The target is the bacterial REDY-like protein HapK: MPIVRFVFAALKPGVSAADYERFEREVDYVTAARLKTIVSYRTHRITETGAGLSGGPWDYVERIEVTDRAAYEVELALAGKELIDELYEKYLDKSKTVSVWSELVEP

The starting binder is a nanobody: QVQLVESGGGLVQAEGSLRLSCLVSGDIDGSYYAGWYRQAPGKQREFVARISTFGSEKYADSVRGRFTISKDNSKKTLYLQMGSLQPEDTAVYYCRLVYGEIYWGQGTQVTVSS

Backbone model:
């Protein structure tokens, strides 16, 4: 059963999407590929909100598949600290960030 | 295996300058976070400066304006240029690198006499 975390994220005011997406490609994806607990990590740009419905305050959703939740949380707190600090310092509005752990509803 | 070796420490008079180097060995590229920490006797190791993959710099308040961090990916070397040194800067300085895992150097002693 895949163990998946979704993170909904919003850019800080004035931050360009191109700068954030460059950081995702060149730093975040590369760093994630080196972590032992991350199976896959990808960021999706939200291109539109639902018709006639509030889509929330987010610009991106991230899908993070991991081998083990507890091990991932330890590894992230240690080897991911500087990356996360830079994300919220320069790119993302921490006050709007939400995340959930999920299970796939199998067909 | 990644290893870090600091050099450039020593004894210097107050208001003097030193440049610390941290040689990074191992099969890695420049996509890392790196920094300097220091530990005075009887105190906890404290953050001094860090540089991100894209070269963004961050400094502890106590050193901002006096210290400059940089890196040279072609030489696999991290630098800390320390100016306007004060006796309070006396500590063992450690290089730290994050590249999948966290790596520490052995440290280099900096002693600032009044």
């Amino acid at each position: 059963m895949p163990i998946v975390r979704f993170v909904f994220a919003a850019l800080k005011p004035g931050v360009s999407a191109a700068d954030y997406e460059r950081f995702e490609r060149e730093v975040d994806y590369v760093t994630a590929a080196r972590l032992k607990t991350i199976v896959s990590y990808r960021t999706h740009r939200i291109t539109e909100t639902g018709a006639g419905l509030s889509g929330g305050p987010w610009d991106y959703v991230e899908r993070i598949e991991v081998t083990d939740r507890a091990a991932y949380e330890v590894e992230l707190a240690l080897a991911g600290k500087e990356l996360i600090d830079e994300l919220y310092e320069k790119y993302l509005d921490k006050s709007k960030t939400v995340s959930v752990w999920s299970e796939l509803v199998e067909p | 295996q990644v290893q870090l070796v600091e050099s450039g420490g020593g004894l210097v008079q107050a208001e003097g300058s030193l440049r610390l180097s941290c040689l990074v060995s191992g099969d890695i590229d420049g996509s890392y976070y790196a920094g300097w920490y220091r530990q005075a006797p009887g105190k906890q190791r404290e953050f001094v400066a860090r540089i991100s993959t894209f070269g963004s710099e961050k400094y502890a308040d106590s050193v901002r304006g006096r210290f400059t961090i940089s890196k040279d990916n072609s030489k696999k070397t991290l630098y800390l240029q320390m100016g306007s040194l004060q006796p309070e800067d006396t500590a063992v300085y450690y290089c730290r690198l994050v590249y999948g895992e966290i790596y520490w150097g052995q440290g280099t002693q900096v002693t600032v006499s009044s």

The site is mostly helical. One stretch of the target presents Phe23, Val27 and the basic Arg34 and Lys36; another presents Leu78, Ala79 and Leu83 beside the acidic Glu82, Glu86 and Glu89. Numbering is sequential along each chain, without an antibody scheme. All structures and outcomes here are predictions, with no affinity measurements behind them. Each round mutates the baseline, meaning the best binder so far.

Round 1 is R96K+I102V, in CDR3. Arg96 forms a salt bridge with target Glu82, and Ile102 rests against target Leu78 and Ala79. Next to the starting design, the variant is predicted to bind better, and it becomes the baseline. Both smaller side chains keep these contacts, which leaves the gain unexplained.

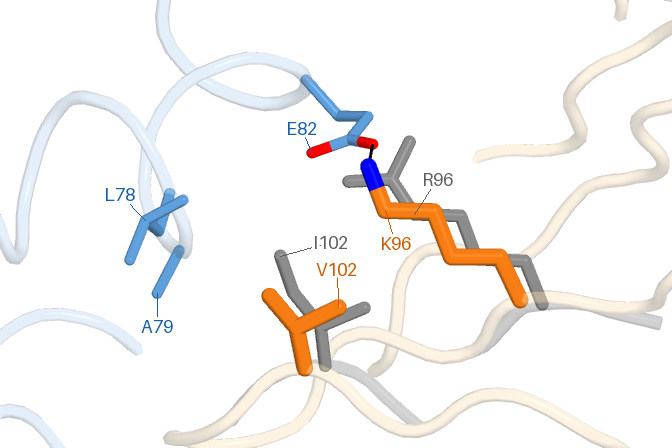
R96K+I102V beside target Leu78, Ala79 and Glu82, with old side chains gray, new ones orange and target residues blue. These views use one predicted model apiece and draw its polar contacts as dashes; the text follows the consensus of the predictions, so the two can differ.

Round 2, V98T, changes a CDR3 valine lying against target Ala79. Binding is expected to stay about level, and the baseline stands. Threonine keeps that contact and adds a hydrogen bond to target Glu82, which may only repay the cost of stripping water from its hydroxyl.

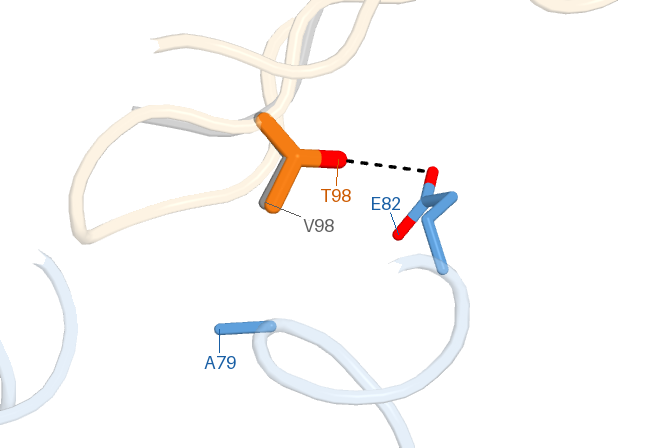
V98T with target Ala79 and Glu82.

Round 3 is Y99R+G100A. Tyr99 leans on target Arg34, while Gly100 grazes target Arg34, Leu35 and Ala79. Predicted affinity moves sharply downward, and the pair is dropped. The variant cannot be placed reliably. Repulsion between arginines or a loop that needs glycine could be responsible.

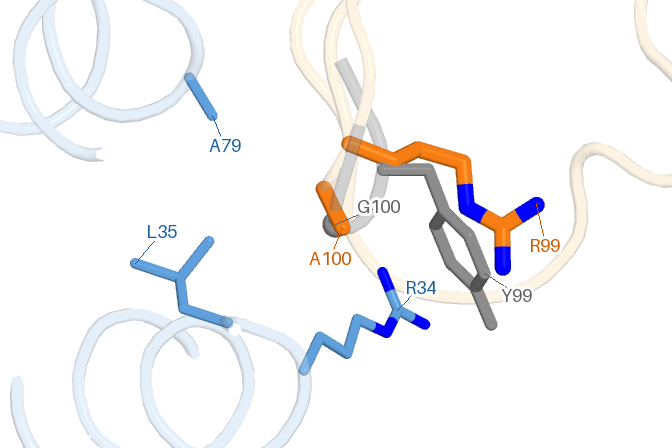
Y99R+G100A near target Arg34, Leu35 and Ala79.

Round 4, Y99F, removes the hydroxyl from the ring against target Arg34. The computed consequence is weakened binding, so tyrosine stays. Phenylalanine still meets the arginine, and the contacts do not explain the loss; the more polar ring may suit this charged neighbour.

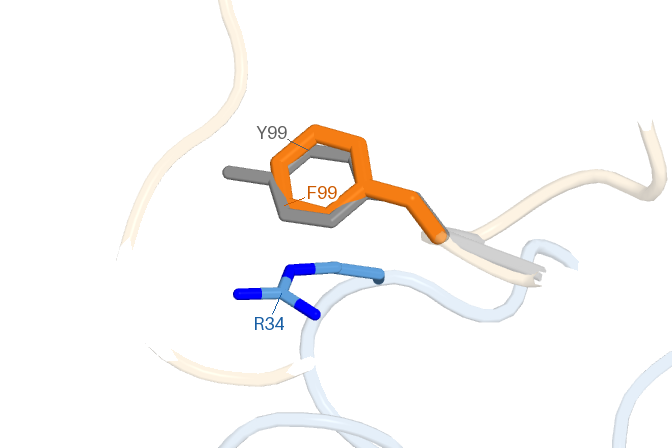
Y99F beside target Arg34.

Round 5 is Y33N, in CDR1. Tyr33 touches target Val27, Glu82, Leu83 and Glu86, hydrogen-bonding to the last. For modelled binding, the mutation is severely detrimental and is discarded. No dependable complex emerges, probably because asparagine is too short to replace both the ring's packing and its hydroxyl's reach.

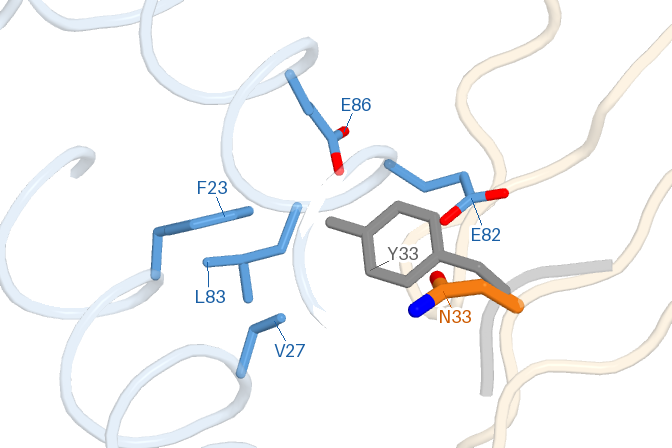
Y33N overlaid on the baseline pose, with target Val27, Glu82, Leu83 and Glu86.

Round 6 is T53S+V98T. Thr53, in CDR2, contacts target Val27, and Val98 contacts target Ala79. Next to the baseline, this variant is predicted to bind better, and both mutations carry forward. Ser53 has no lasting contact, while Thr98 again touches target Ala79 and bonds to Glu82.

CDR1 contacts shift too. Binder Asp29 trades its salt bridge with target Arg34 for a backbone hydrogen bond. Binder Ser31 gives up a hydrogen bond to that arginine and reaches target Val30 and Thr31, and binder Tyr33 leaves target Val27. Since V98T alone is neutral, T53S seems to matter, by itself or with Thr98, perhaps by letting the loops resettle.

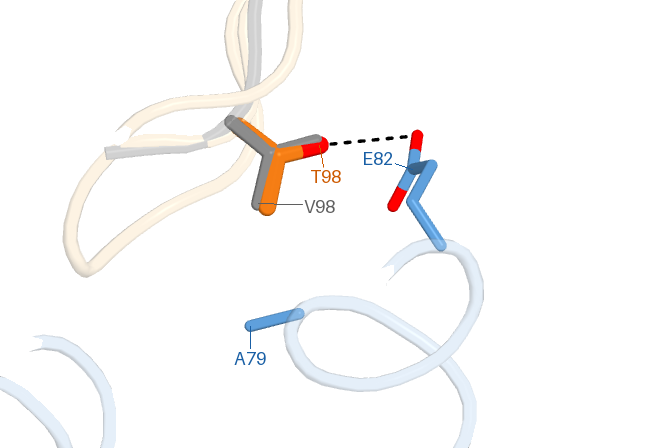
V98T, from T53S+V98T, with target Ala79 and Glu82.

Round 7 is E101W+V102M. Glu101 pairs with target Lys36, and Val102 sits against target Leu78 and Ala79. Binding is expected to decrease steeply, so neither is kept. The binder's placement becomes uncertain, which could reflect the lost salt bridge, the added bulk or both.

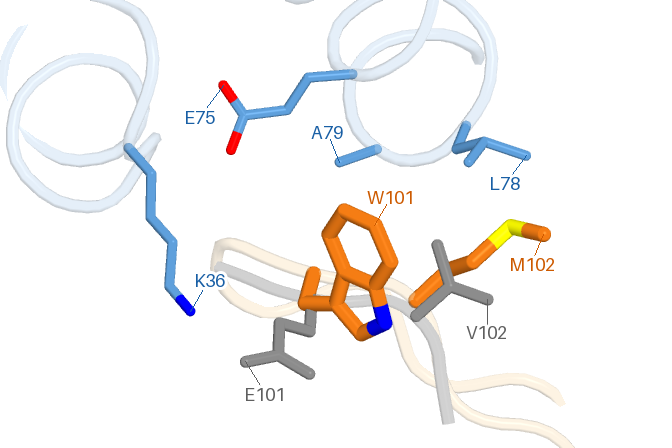
E101W+V102M near target Lys36, Glu75, Leu78 and Ala79.

Round 8 is S31A. Ser31 touches target Val27 and Val30, hydrogen-bonds to target Thr31 and has a backbone hydrogen bond with target Arg34. Predicted affinity moves upward, and alanine joins the baseline. It retains only the contact with target Val27 and the backbone bond. A methyl group may suit this partly nonpolar spot better than a hydroxyl.

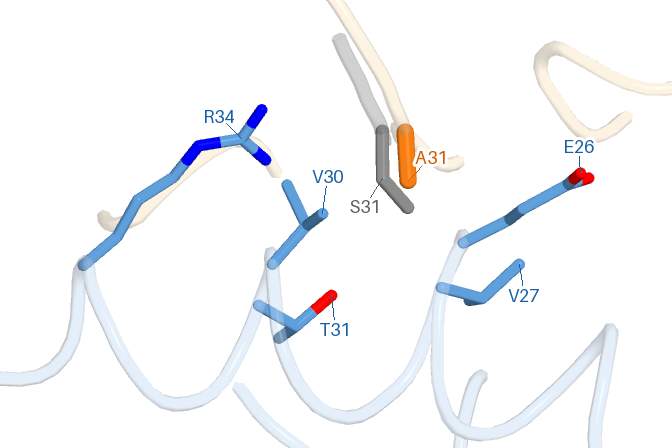
S31A among target Val27, Val30, Thr31 and Arg34.

Round 9, K96R, restores arginine where lysine pairs with target Glu82. The predicted consequence is weakened binding, and Lys96 stays. Arginine keeps the salt bridge and adds a hydrogen bond to the backbone of target Leu78, so contacts alone do not account for the result. Its larger head group may fit less comfortably.

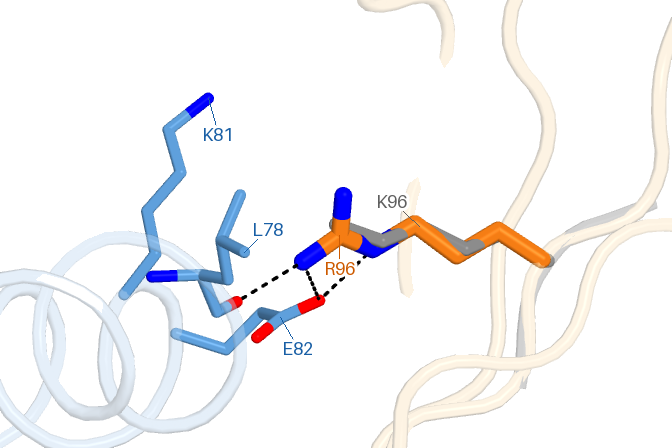
K96R with target Leu78, Lys81 and Glu82.

Round 10, R50Y, replaces a CDR2 arginine that, in this baseline, lies against target Glu82 and forms a salt bridge with target Asp85. It is predicted to reduce affinity greatly and is set aside. Tyrosine keeps the packing but offers the aspartate only a hydrogen bond. Losing positive charge beside this acidic helix is the likely cost, even though binder Lys58 takes over the salt bridge.

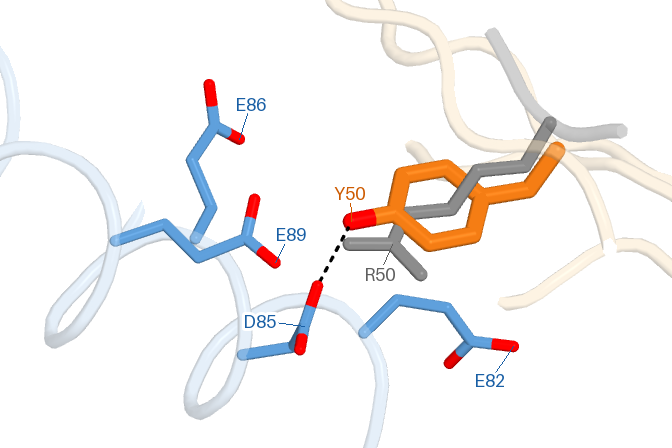
R50Y facing target Glu82, Asp85, Glu86 and Glu89.

Round 11, S52V, changes a CDR2 serine that now has no persistent target contact. For computed binding, the mutation is beneficial and is adopted. Val52 nestles against target Glu86. Binder Ser53 gains backbone and side-chain hydrogen bonds with that glutamate and touches target Phe23, while binder Ser56 loses its bond to the glutamate. The branched valine plausibly fills space and steadies the loop.

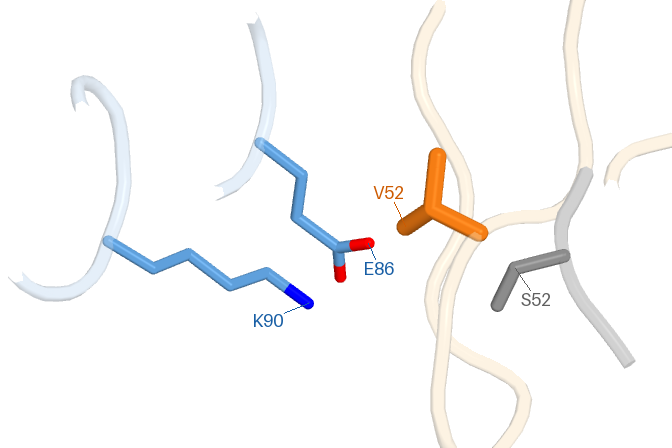
S52V beside target Glu86 and Lys90.

Round 12, E57T, alters a CDR2 glutamate with no regular partner on the target. The variant is predicted to bind about as well as the baseline, which is unchanged. Thr57 also lacks a partner, probably explaining the tolerance, although binder Ser53 picks up contact with target Val27.

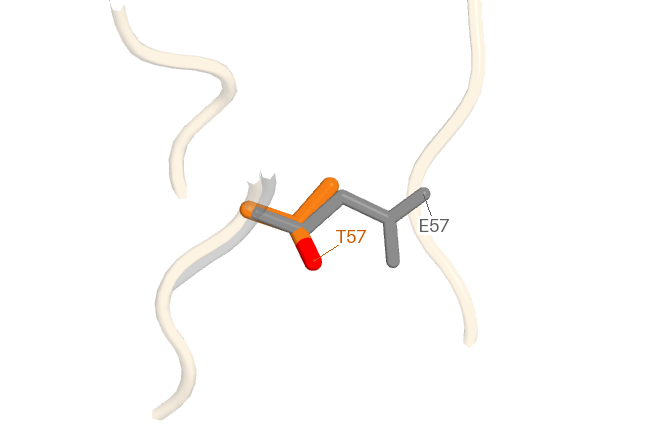
E57T, with no target residue near enough to draw.

Round 13 is D29S+K96R. Asp29 has a backbone hydrogen bond with target Arg34, and Lys96 pairs with target Glu82. Binding is expected to decrease, and the baseline holds. Both interactions survive, Arg96 again reaches the backbone of target Leu78, and binder Val102 gains contact with target Ala79. Round 9 makes arginine a suspect, but D29S is not tested alone.

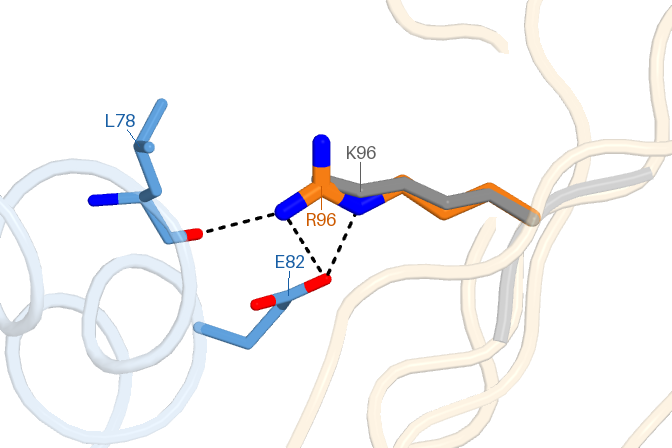
K96R, from D29S+K96R, with target Leu78 and Glu82.

Round 14 is R50I+F54M. Arg50 lies along target Glu82, and Phe54 sits among target Arg22, Phe23, Glu26 and Val27. Modelled affinity moves far downward, and the pair is rejected. No convincing bound arrangement appears. Losing either the charge or the broad aromatic face could explain this.

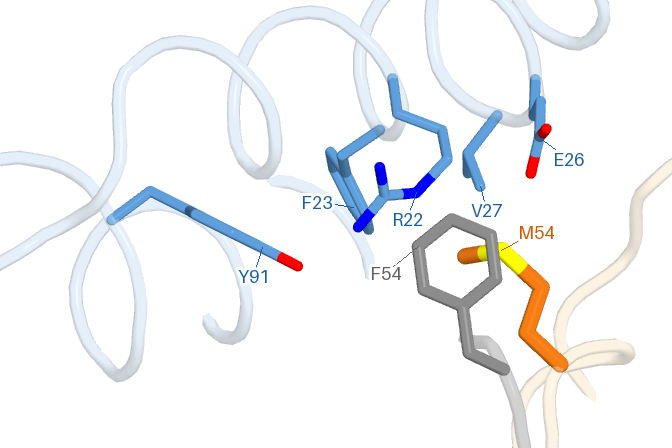
F54M among target Arg22, Phe23, Glu26, Val27 and Tyr91.

Round 15 is E57T+K96R, changing the unpartnered Glu57 and the lysine that meets target Glu82. The predicted consequence is roughly preserved binding, and the baseline remains. Thr57 stays unengaged, and Arg96 bonds to target Glu82 and the Leu78 backbone. Binder Arg50, Ser53 and Val102 gain contacts with target Asp85, Val27 and Ala79, respectively, which may offset arginine's cost in this setting.

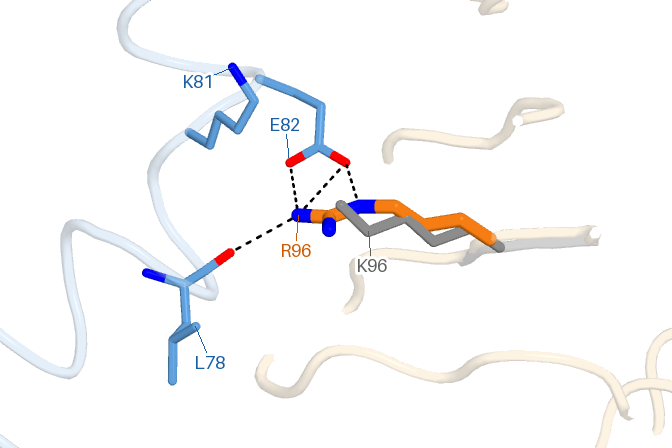
K96R, from E57T+K96R, with target Leu78, Lys81 and Glu82.

Round 16, Y32R, replaces a CDR1 tyrosine with no sustained target contact. It is predicted to reduce affinity drastically and is not retained. The variant has no trustworthy position on the target, and lost contacts cannot explain why. The ring may support the loop, or the new charge may repel target Arg34.

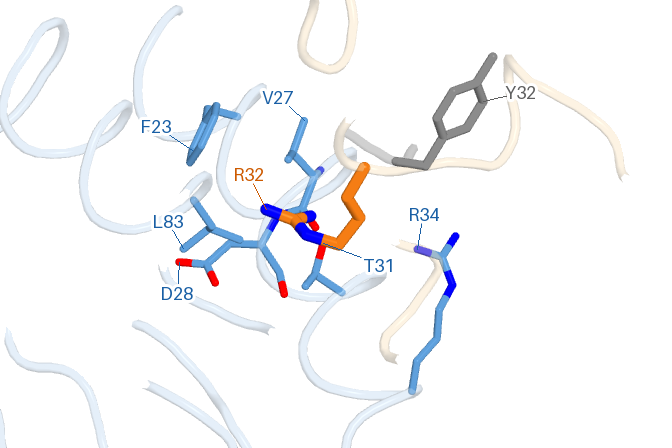
Y32R overlaid on the baseline pose, near target Val27, Asp28, Thr31 and Arg34.

Round 17 is F54D+Y99D. Phe54 covers the patch around target Phe23 and Val27, and Tyr99 meets target Arg34. For predicted binding, the pair is highly detrimental and is discarded. No reliable complex forms in the model. Aspartate likely replaces neither ring's packing, and Asp54 may also repel target Glu26.

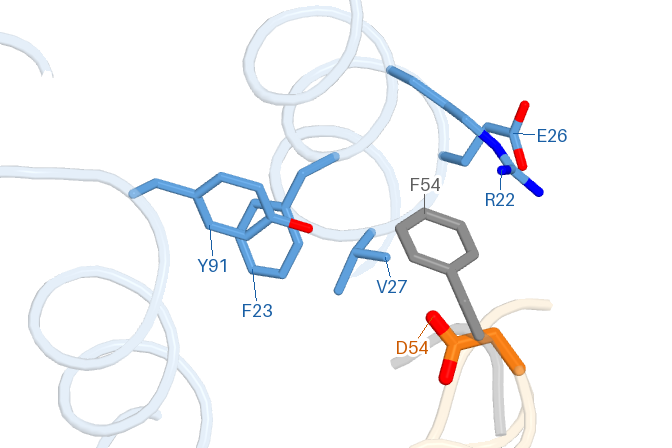
F54D overlaid on the baseline pose, with target Arg22, Phe23, Glu26 and Val27.

Round 18, K96D, reverses the charge that pairs with target Glu82. Next to the baseline, the variant is predicted to bind far worse, so lysine stays. It finds no well-defined placement, consistent with a salt bridge giving way to repulsion between acids.

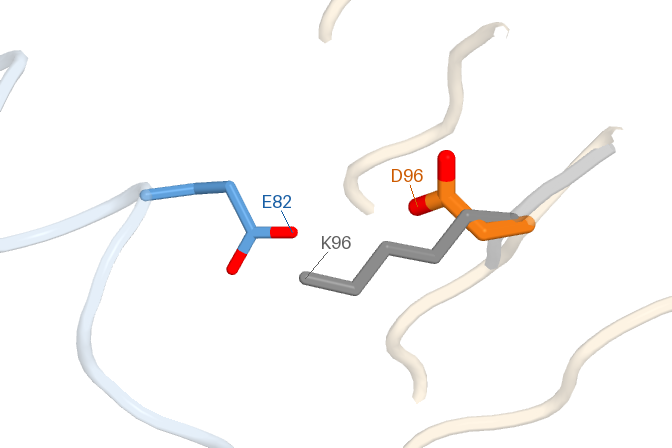
K96D overlaid on the baseline pose, beside target Glu82.

The best design overall comes from round 11 and carries S31A+S52V+T53S+R96K+V98T+I102V: QVQLVESGGGLVQAEGSLRLSCLVSGDIDGAYYAGWYRQAPGKQREFVARIVSFGSEKYADSVRGRFTISKDNSKKTLYLQMGSLQPEDTAVYYCKLTYGEVYWGQGTQVTVSS

It is predicted to bind far better than the start, with moderate confidence in the modelled interface.

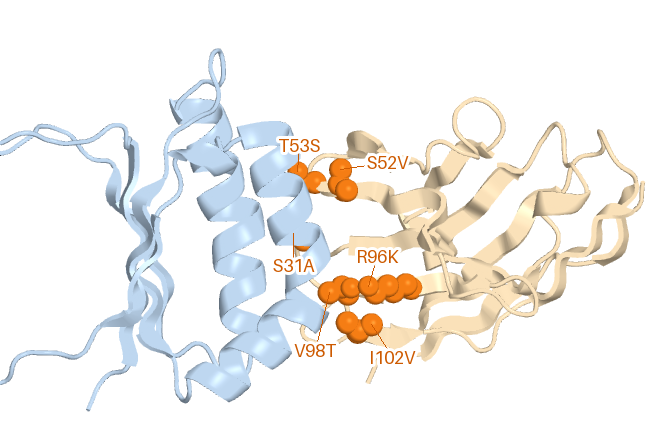
The whole final complex, with the target pale blue, the binder pale orange and side chains that differ from the start as orange spheres.

The predictions favor a binder that answers the target's acidic helix with positive charge, at Arg50 and Lys96. Arginine at binder position 96 is at best tolerated. They also favor aromatic rings: Tyr33 against target Glu82, Leu83 and Glu86, Tyr99 with its hydroxyl by target Arg34, and Tyr32, possibly as loop support. Binder Phe54 on the target's Phe23 patch and binder Glu101 opposite target Lys36 look worth keeping, though each is changed only alongside another mutation.

Around these anchors, the predictions favor modest side chains: nonpolar alanine at binder position 31 and valine at 52, and serine at 53 to hydrogen-bond with target Glu86. Binder positions 57 and 98 accept threonine with little computed effect. The changes to avoid are removing or reversing the positive charges, replacing the rings with short polar or charged residues, and probably loading positions 101 and 102 with bulky hydrophobic groups. An extra hydrogen bond alone is no assurance of better predicted binding.